# Reading a minibinder's interface with an anti-sigma factor antagonist

Our target was the anti-sigma factor antagonist from Mycobacterium.

Target sequence: MHTVAIGSFAGPSSTRPSSQPSDPHSGLRAVTECTGSAVVVHVGGDIDASNEVVWQRLVSKSAAIAIAPGPFVIDIRDLDFMGSCGYAVLAQESVRCRRRGVNLRLVGSQPIVARTIAACGLRRLLPMYSTVEAALSPPPSGH

Starting binder: NNMTREDYLQEMKRLAKRIIDLYFKGDKVESKELKERIEREKRELMREFDDLYREFIEFVKAQ

Co-folded model of the target and the binder:
């Protein structure tokens, strides 16, 4: 009988009974919150090729919880690094969400992330906000 | 390495656009052989992008 807890959405911790200093075990941390039709995912750590599968699974599963009109909000303020798969998975999921009436929105302030999104022509797919509150309350049409 | 900031951004842009395009193509392709070729190219470009991005971060820090 084995208990395997994969898909950690909480921050990692070192829980091994060991005499050596604990290293962070996280490449990627996540916490998901749901309110009505909206989903907010707070991510931390690193996103690169080594954890692409975990990243894609997290994004896909979290997006599926959001229902129209959403939004599906991803808070990346605690990421230390986001490689190409970070942007690519998000862009792909943004398109999928739009097909079902859900808007994907980023919360972050890292200058390199904002510049990368702009340089790659991704601003329409990955609109970036400074706070979760702003991402949840977009300007209404005609107001 | 003789790359300027603009050289980094230009190359990162080129790589990112190709990688994103391959993600979308992979979703639409049914052939197992074509999917595998797309996945292989994706991984090669992702490594190239990530290496370049790390270099760029260090380049920015050195300014």
């Amino acid at each position: 009988m084995h208990t395997v807890a994969i898909g950690s959405f909480a921050g990692p911790s070192s829980t091994r009974p060991s005499s050596q200093p604990s290293d962070p075990h996280s490449g990627l941390r996540a916490v998901t919150e749901c309110t009505g039709s909206a989903v907010v995912v707070h991510v931390g750590g690193d996103i690169d090729a080594s954890n692409e599968v975990v990243w894609q699974r997290l994004v896909s599963k979290s997006a599926a919880i959001a229902i129209a009109p959403g939004p599906f909000v991803i808070d990346i303020r605690d990421l230390d690094f986001m490689g190409s798969c970070g942007y690519a998975v998000l862009a792909q999921e943004s398109v999928r969400c739009r097909r079902r009436g859900v808007n994907l929105r980023l919360v972050g302030s890292q200058p390199i992330v904002a510049r990368t999104i702009a340089a790659c022509g991704l601003r329409r797919l990955l609109p970036m906000y400074s706070t979760v509150e702003a991402a949840l309350s977009p300007p209404p049409s005609g107001h | 390495n003789n790359m300027t900031r603009e050289d980094y951004l230009q190359e990162m842009k080129r790589l990112a656009k190709r990688i994103i395009d391959l993600y979308f193509k992979g979703d639409k392709v049914e052939s197992k052989e074509l999917k595998e070729r797309i996945e292989r190219e994706k991984r090669e470009l992702m490594r190239e992008f990530d290496d370049l991005y790390r270099e760029f971060i260090e380049f920015v820090k050195a300014q």

Nothing was measured at the bench: every structure and every effect on binding was a model's prediction.

## The first helix beside the target's Q92

We begin with Y23→K, in the binder's first helix. The tyrosine lay against the target's A88, V89 and Q92, with a hydrogen bond to E52 and a backbone hydrogen bond to Q92. For this variant, predicted binding deteriorated, so the starting design remained the current lead. The model could not place the binder reliably. Lysine might in principle have paired with E52, but it probably could not replace the ring's broad surface.

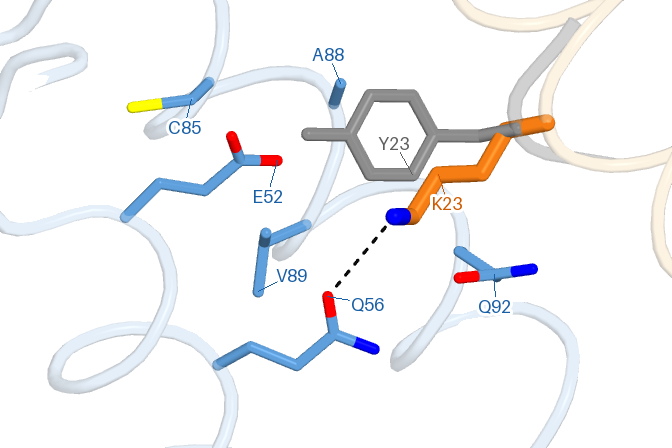
Y23→K, with the old side chain in gray, the new one in orange, and target residues including E52, A88, V89 and Q92 in blue. The close-ups each come from a single predicted structure, whose polar contacts are dashed; the discussion ignores those that don't recur across predictions.

Next came Y23→Q, F24→I and F49→T. Beside the tyrosine, F24 had touched the target's Q92 and V95, while F49, in the second helix, had rested on the target's S84. These edits weakened the predicted affinity. No dependable arrangement emerged, and although the loss of aromatic surface was a plausible cause, no single edit could be blamed.

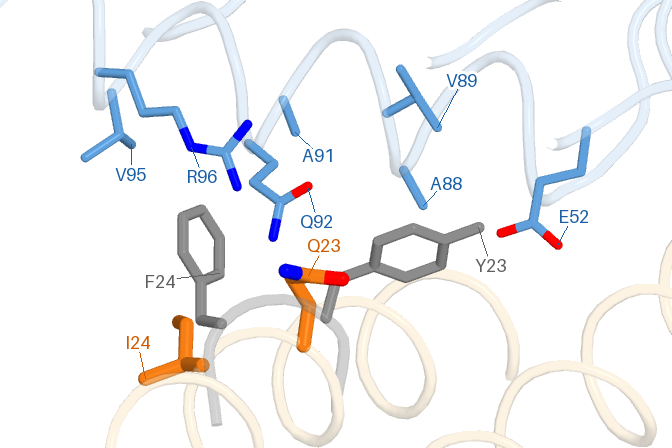
Y23→Q and F24→I near the target's E52, A88, Q92 and V95, with the variant laid onto the earlier design's pose.

## Both helices, from the target's C85 to A119

The following variant combined M12→L, M46→I and F56→Y. In the first helix, M12 had only grazed the target's T116; in the second, M46 had leaned on the target's A49 and C85, and F56 on I112. From the model, one would have expected this variant to bind far more tightly than the current lead, and all three edits were carried forward.

The new contacts were modest. L12 brushed the target's C120, I46 skimmed A49, E52 and S84, and Y56 stayed on I112. Elsewhere, the binder's Y23 reached the target's C85, D50 met G83, and Y53 gained a hydrogen bond to T116. Perhaps the edits together let the existing anchors settle better.

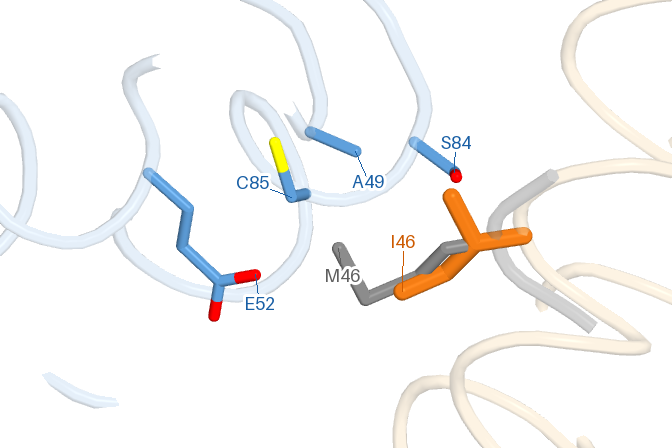
M46→I beside the target's A49, E52, S84 and C85.

On that new lead came Y23→L, K42→R and I46→M. Y23 had held its place among the target's E52, C85, A88 and Q92. In the second helix, K42 had no lasting partner and I46 only its glancing contacts. The resulting binder was predicted to be far looser than the current lead. Its position on the target was uncertain; losing the tyrosine was a likely contributor, though not an isolated one.

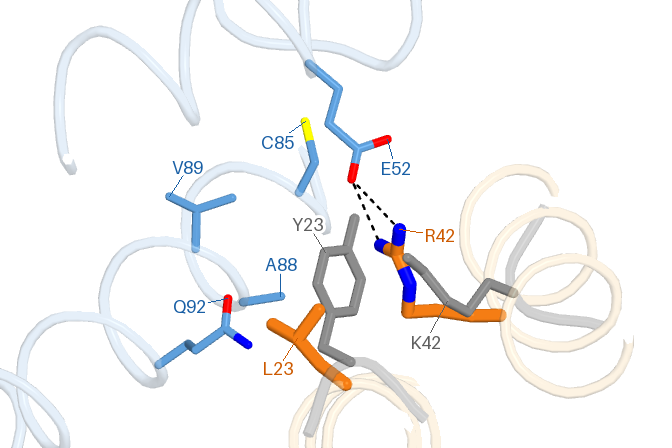
Y23→L and K42→R, with the target's E52, C85, A88, V89 and Q92.

Then there was L9→Y, early in the first helix, where leucine had rested against the target's A119. For this variant, modelled binding deteriorated sharply. The tyrosine lay against the target's I112 and R115 instead. The binder's K17 and I20 picked up the target's C120, while A16 lost it and D27 lost its salt bridge to the target's R96. The larger ring seemed to have shifted the whole helix.

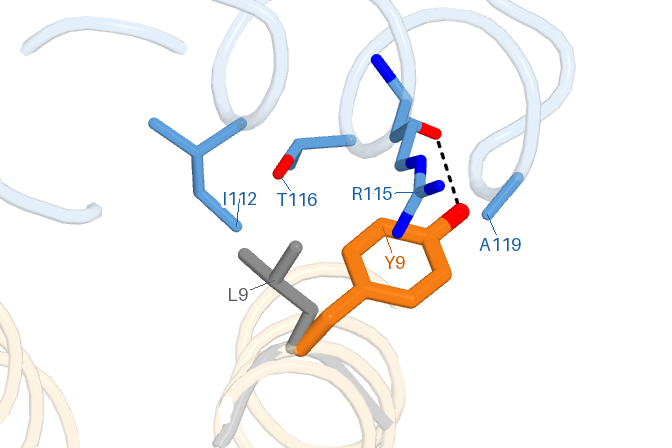
L9→Y near the target's I112, R115, T116 and A119, with the old binder laid onto the new pose.

F24→W exchanged one aromatic for another, at the spot where phenylalanine had met the target's Q92 and V95. The edit greatly weakened the computed affinity. No trustworthy complex was left to inspect, but because the edit came alone, a reasonable inference was that the bulkier indole did not suit this stretch of target helix.

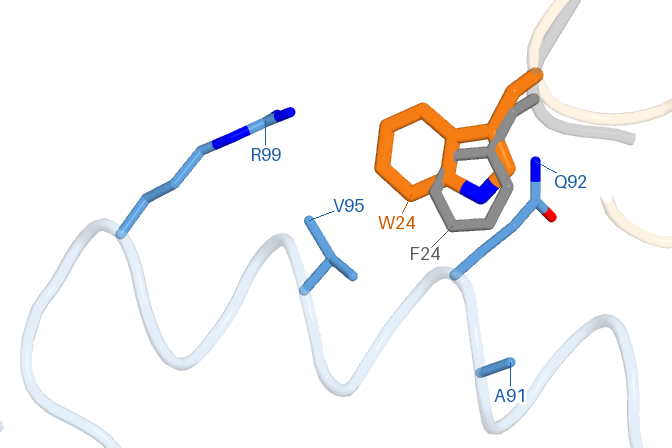
F24→W near the target's A91, Q92, V95 and R99, with the variant laid onto the earlier design's pose.

Now consider L12→F, K13→R and I46→M. L12 had brushed the target's C120, K13 had lain against A119, and I46 had skimmed A49, E52 and S84. One would have expected this variant, on the model's evidence, to bind far more weakly than the current lead.

F12 found no stable partner, R13 spread over the target's R115, T116 and A119, and M46 returned to C85. Meanwhile, the binder's D50 lost a hydrogen bond to the target's S84, and Y53 lost its bond to Y87. Those indirect losses may have outweighed the added packing.

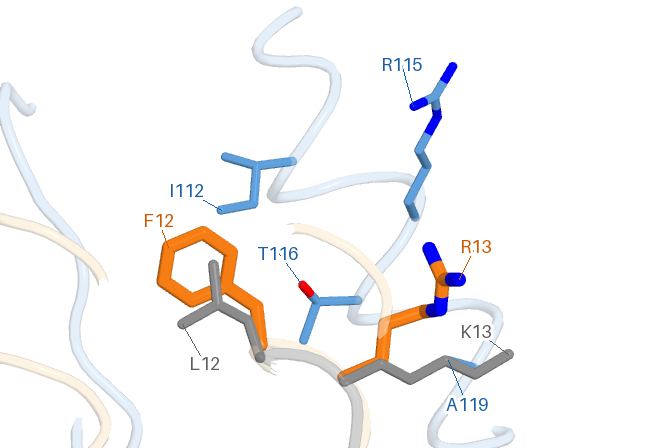
K13→R and L12→F near the target's I112, R115, T116 and A119, with the old binder laid onto the new pose.

## The target's F81 loop and its surroundings

Another variant brought together L9→S, R54→M and Y56→F. The old residues had touched the target's A119, F81 and I112, respectively. The result was modelled as a much looser binder than the current lead. S9 hydrogen-bonded to the backbone of A119, F56 moved over to that same target residue, and M54 kept no steady contact. The binder's I20 also left the target's L122, suggesting a rearrangement that the new hydrogen bond could not pay for.

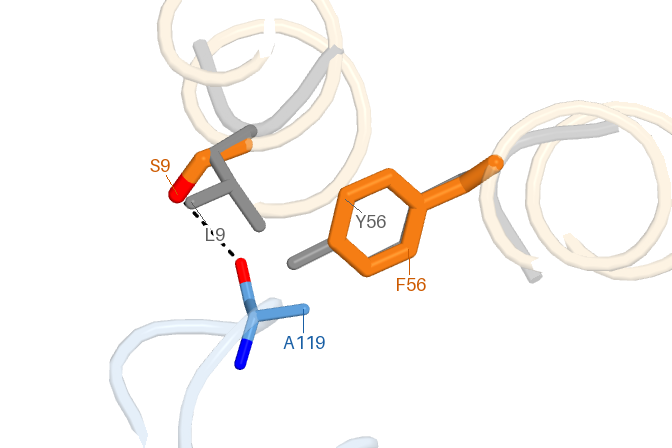
Y56→F and L9→S beside the target's A119, with the old binder laid onto the new pose.

I57→V removed a single carbon from a second-helix residue that had spanned the target's F81 and I112. For this variant, predicted binding fell steeply. Valine no longer held on to the target. The binder's Y53 also lost its packing against the target's Y87 and its hydrogen bond to T116, and D50 slipped off G83. Isoleucine's extra reach apparently helped seat its neighbours too.

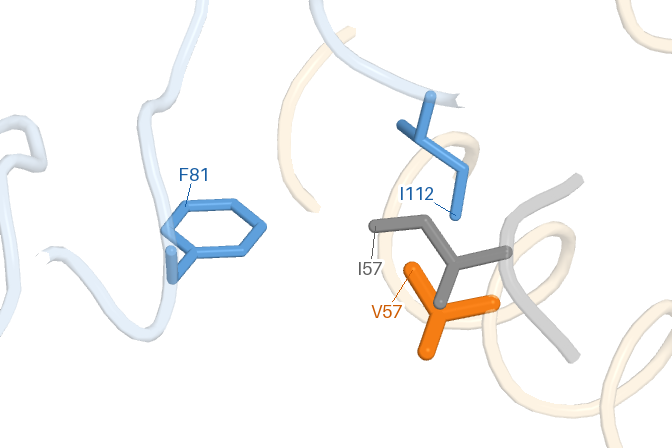
I57→V with the target's F81 and I112.

Next were I20→V, D27→G and R54→P. I20 had nestled against the target's A88 and L122, D27 had formed a salt bridge with R96, and R54 had lain on F81. Together, the edits severely weakened the predicted affinity, and the model settled on no clear placement. Glycine and proline both tend to destabilize helices, so the fold may have suffered along with the contacts.

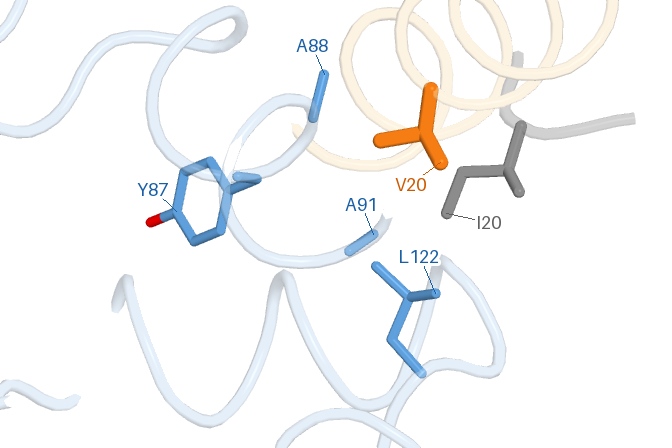
I20→V among the target's Y87, A88, A91 and L122.

Y23→V, F49→W and Y53→S changed aromatics on both helices. Y23 had occupied its site by the target's E52 and Q92, and F49 had covered S84. Y53 had touched the target's F81, Y87 and T116, hydrogen-bonding to the latter two. The model led one to expect far weaker binding than with the current lead. It offered no reliable geometry, but a larger ring at position 49 presumably could not offset the removal of both tyrosines.

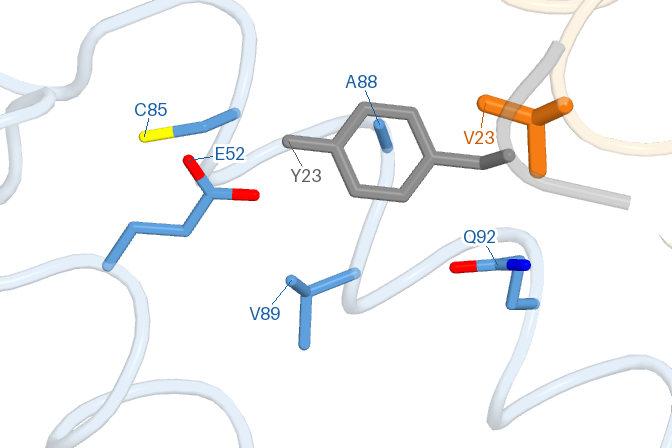
Y23→V facing the target's E52, C85, A88, V89 and Q92.

The same tyrosines, with the same partners, were edited in Y23→V, Y53→M and R54→K, along with the arginine beside the target's F81. This binder was computed to be far looser than the current lead, and its docking was unresolved. Methionine retained hydrophobic bulk and lysine retained charge, so the missing rings and hydroxyls were plausible causes.

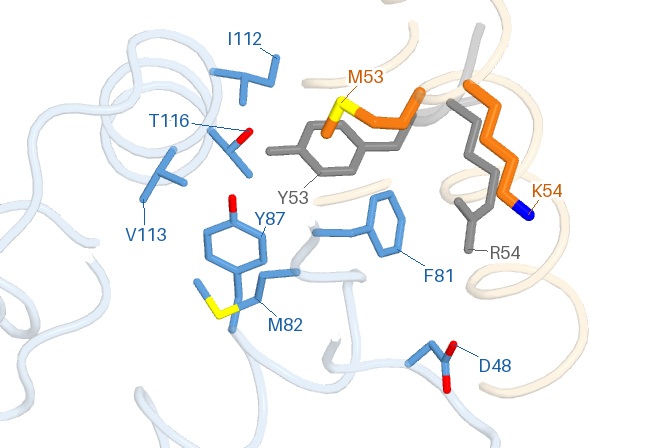
Y53→M and R54→K near the target's F81, M82, Y87, I112 and T116.

## Polar contacts at the target's R115, S84 and R96

Let us turn to R5→E, near the start of the first helix. The arginine had sat close to the target's R115, which was also positively charged. For this variant, predicted binding improved, and it became the current lead. E5 formed a salt bridge with R115, and the binder's Y23 regained contact with the target's V89. The simplest reading was that repulsion had become attraction.

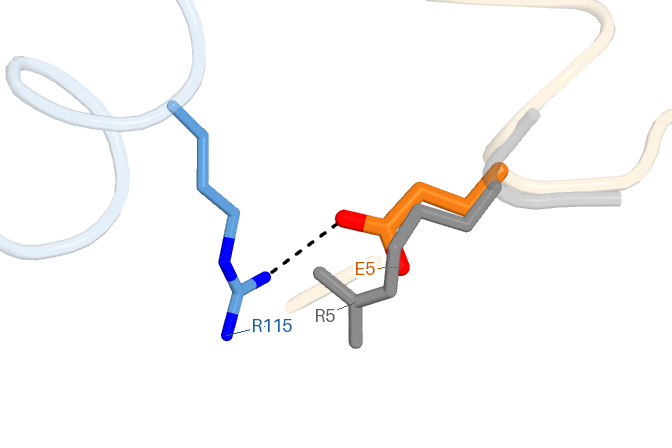
R5→E beside the target's R115.

With E5 in place came Y23→F, F24→N and D50→S. Y23 had hydrogen-bonded to the target's E52, and F24 had touched Q92 and V95. D50, in the second helix, had lain against the target's G83 and bonded to both the backbone and side chain of S84. The edits greatly weakened the modelled affinity.

The binder took up a different position, with F23 against the target's R115, T116 and A119, and neither N24 nor S50 engaged. The original residues had probably helped to specify its orientation.

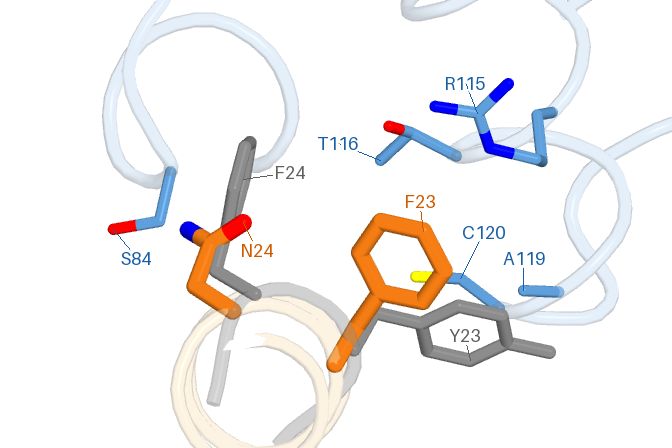
Y23→F and F24→N with the target's S84, R115, T116, A119 and C120, the old binder laid onto the new pose.

L9→F, Y23→W and D27→N ran along the first helix. L9 had touched the target's A119, Y23 had covered C85, A88, V89 and Q92, and D27 had bonded to Q92 and R96. One would have expected, from the prediction, a far weaker hold than the current lead's. No convincing complex formed in the model, so crowding by the larger rings and the loss of charge remained only possibilities.

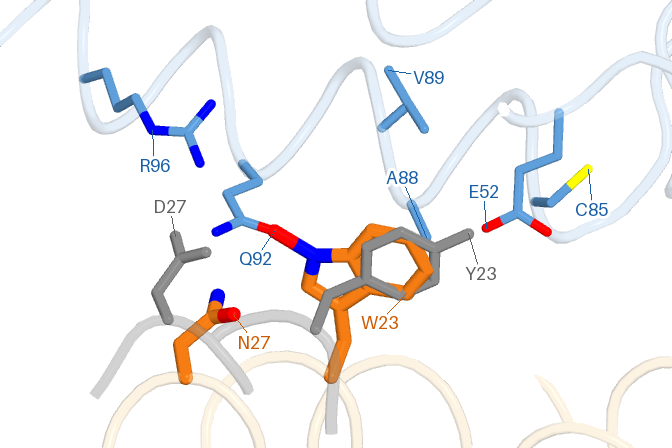
Y23→W and D27→N near the target's E52, A88, Q92 and R96.

## Along the target's helix from I112 to C120

Then came I19→Q, Y53→T and V60→W. I19 had lightly brushed the target's S84 and A88, Y53 had sat among F81, Y87, I112 and T116, and V60 had touched I112. The resulting binder was predicted to be looser than the current lead.

Q19 hydrogen-bonded to the target's S84, and W60 spread across P111, I112 and R115, but T53 kept only F81. The binder's I20 also lost the target's A88. The additions seemingly fell short of replacing what the tyrosine had supplied.

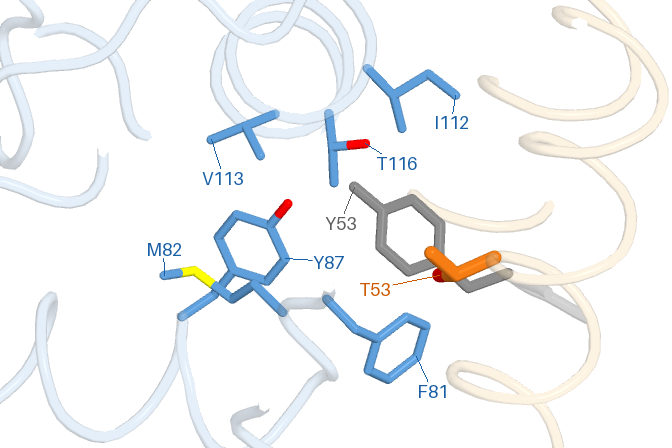
Y53→T among the target's F81, Y87, I112 and T116.

K13→V, Y23→Q and D50→T involved separate patches. K13 had touched the target's A119 and C120, Y23 the site around E52 and Q92, and D50 the G83 and S84 pair. For this variant, computed binding deteriorated greatly. The binder lay differently, with V13 on the target's Q92 and V95, Q23 on C120, and T50 disengaged. The first helix appeared to have turned around, perhaps for want of its orienting hydrogen bonds.

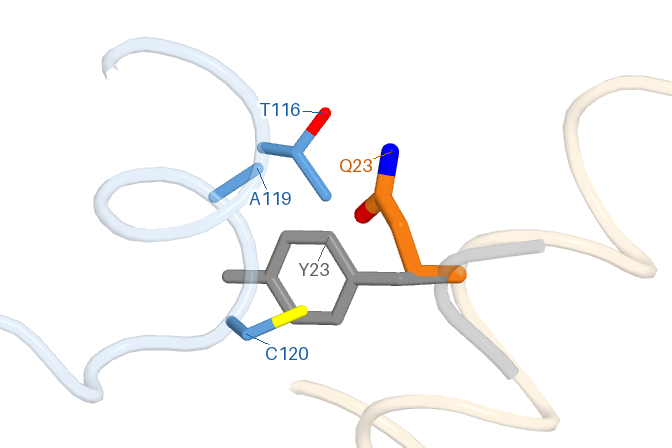
Y23→Q near the target's T116, A119 and C120, with the old binder laid onto the new pose.

K13→R was also tried alone, replacing the lysine that had lain along the target's A119 and C120. It left the predicted affinity about where it was, and the current lead kept its lysine. Arginine preserved those contacts and added a hydrogen bond to the backbone of A119. Either long, positive side chain seemed to serve, possibly because the extra bond merely replaced one to water.

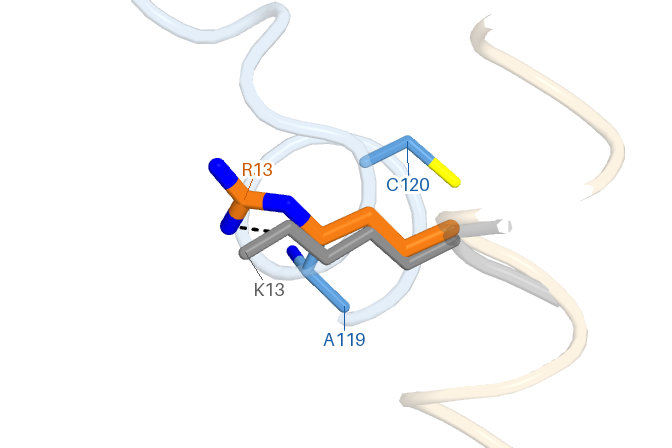
K13→R beside the target's A119 and C120.

## The interface as a whole

The best design overall carried R5→E, M12→L, M46→I and F56→Y, and was predicted to bind far better than the start.

Final binder: NNMTEEDYLQELKRLAKRIIDLYFKGDKVESKELKERIEREKRELIREFDDLYREYIEFVKAQ

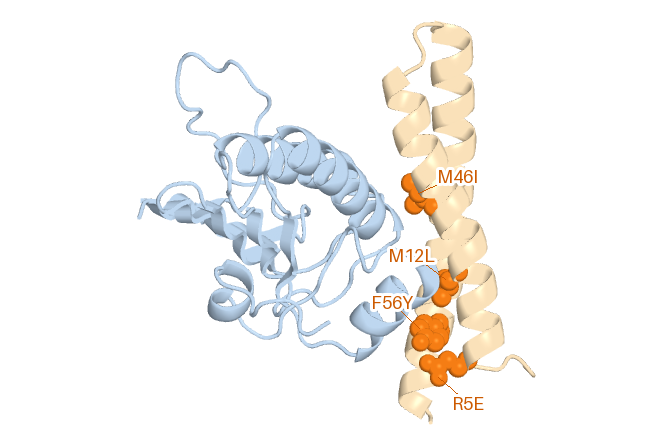
The whole final complex, with the target in pale blue, the binder in pale orange, and side chains that differ from the start as orange spheres.

So what did this target want? On the binder's first helix, the predictions favored tyrosine at 23, offering a ring to the target's helix around A88 and a hydrogen bond to E52. They favored phenylalanine at 24 and aliphatic residues at 9, 16 and 20, facing the target's A119, C120, A88 and L122. Acidic residues at 5 and 27 complemented the target's R115 and R96, while position 13 accepted lysine or arginine.

On the second helix, they favored aspartate at 50 for the target's S84, tyrosine at 53 for Y87 and T116, and isoleucine at 57 for F81 and I112, with the binder's F49, R54 and V60 packing alongside. L12, I46 and Y56 were favored as a set, with no separate credit established.

The predictions argued against a positive charge at binder position 5, an aromatic at 9, tryptophan at 24 and a shorter side chain at 57. Every variant that replaced Y23, D50 or Y53 also fared worse, although only Y23 was edited alone. Above all, the predictions favored keeping these anchors seated over adding contacts at their expense.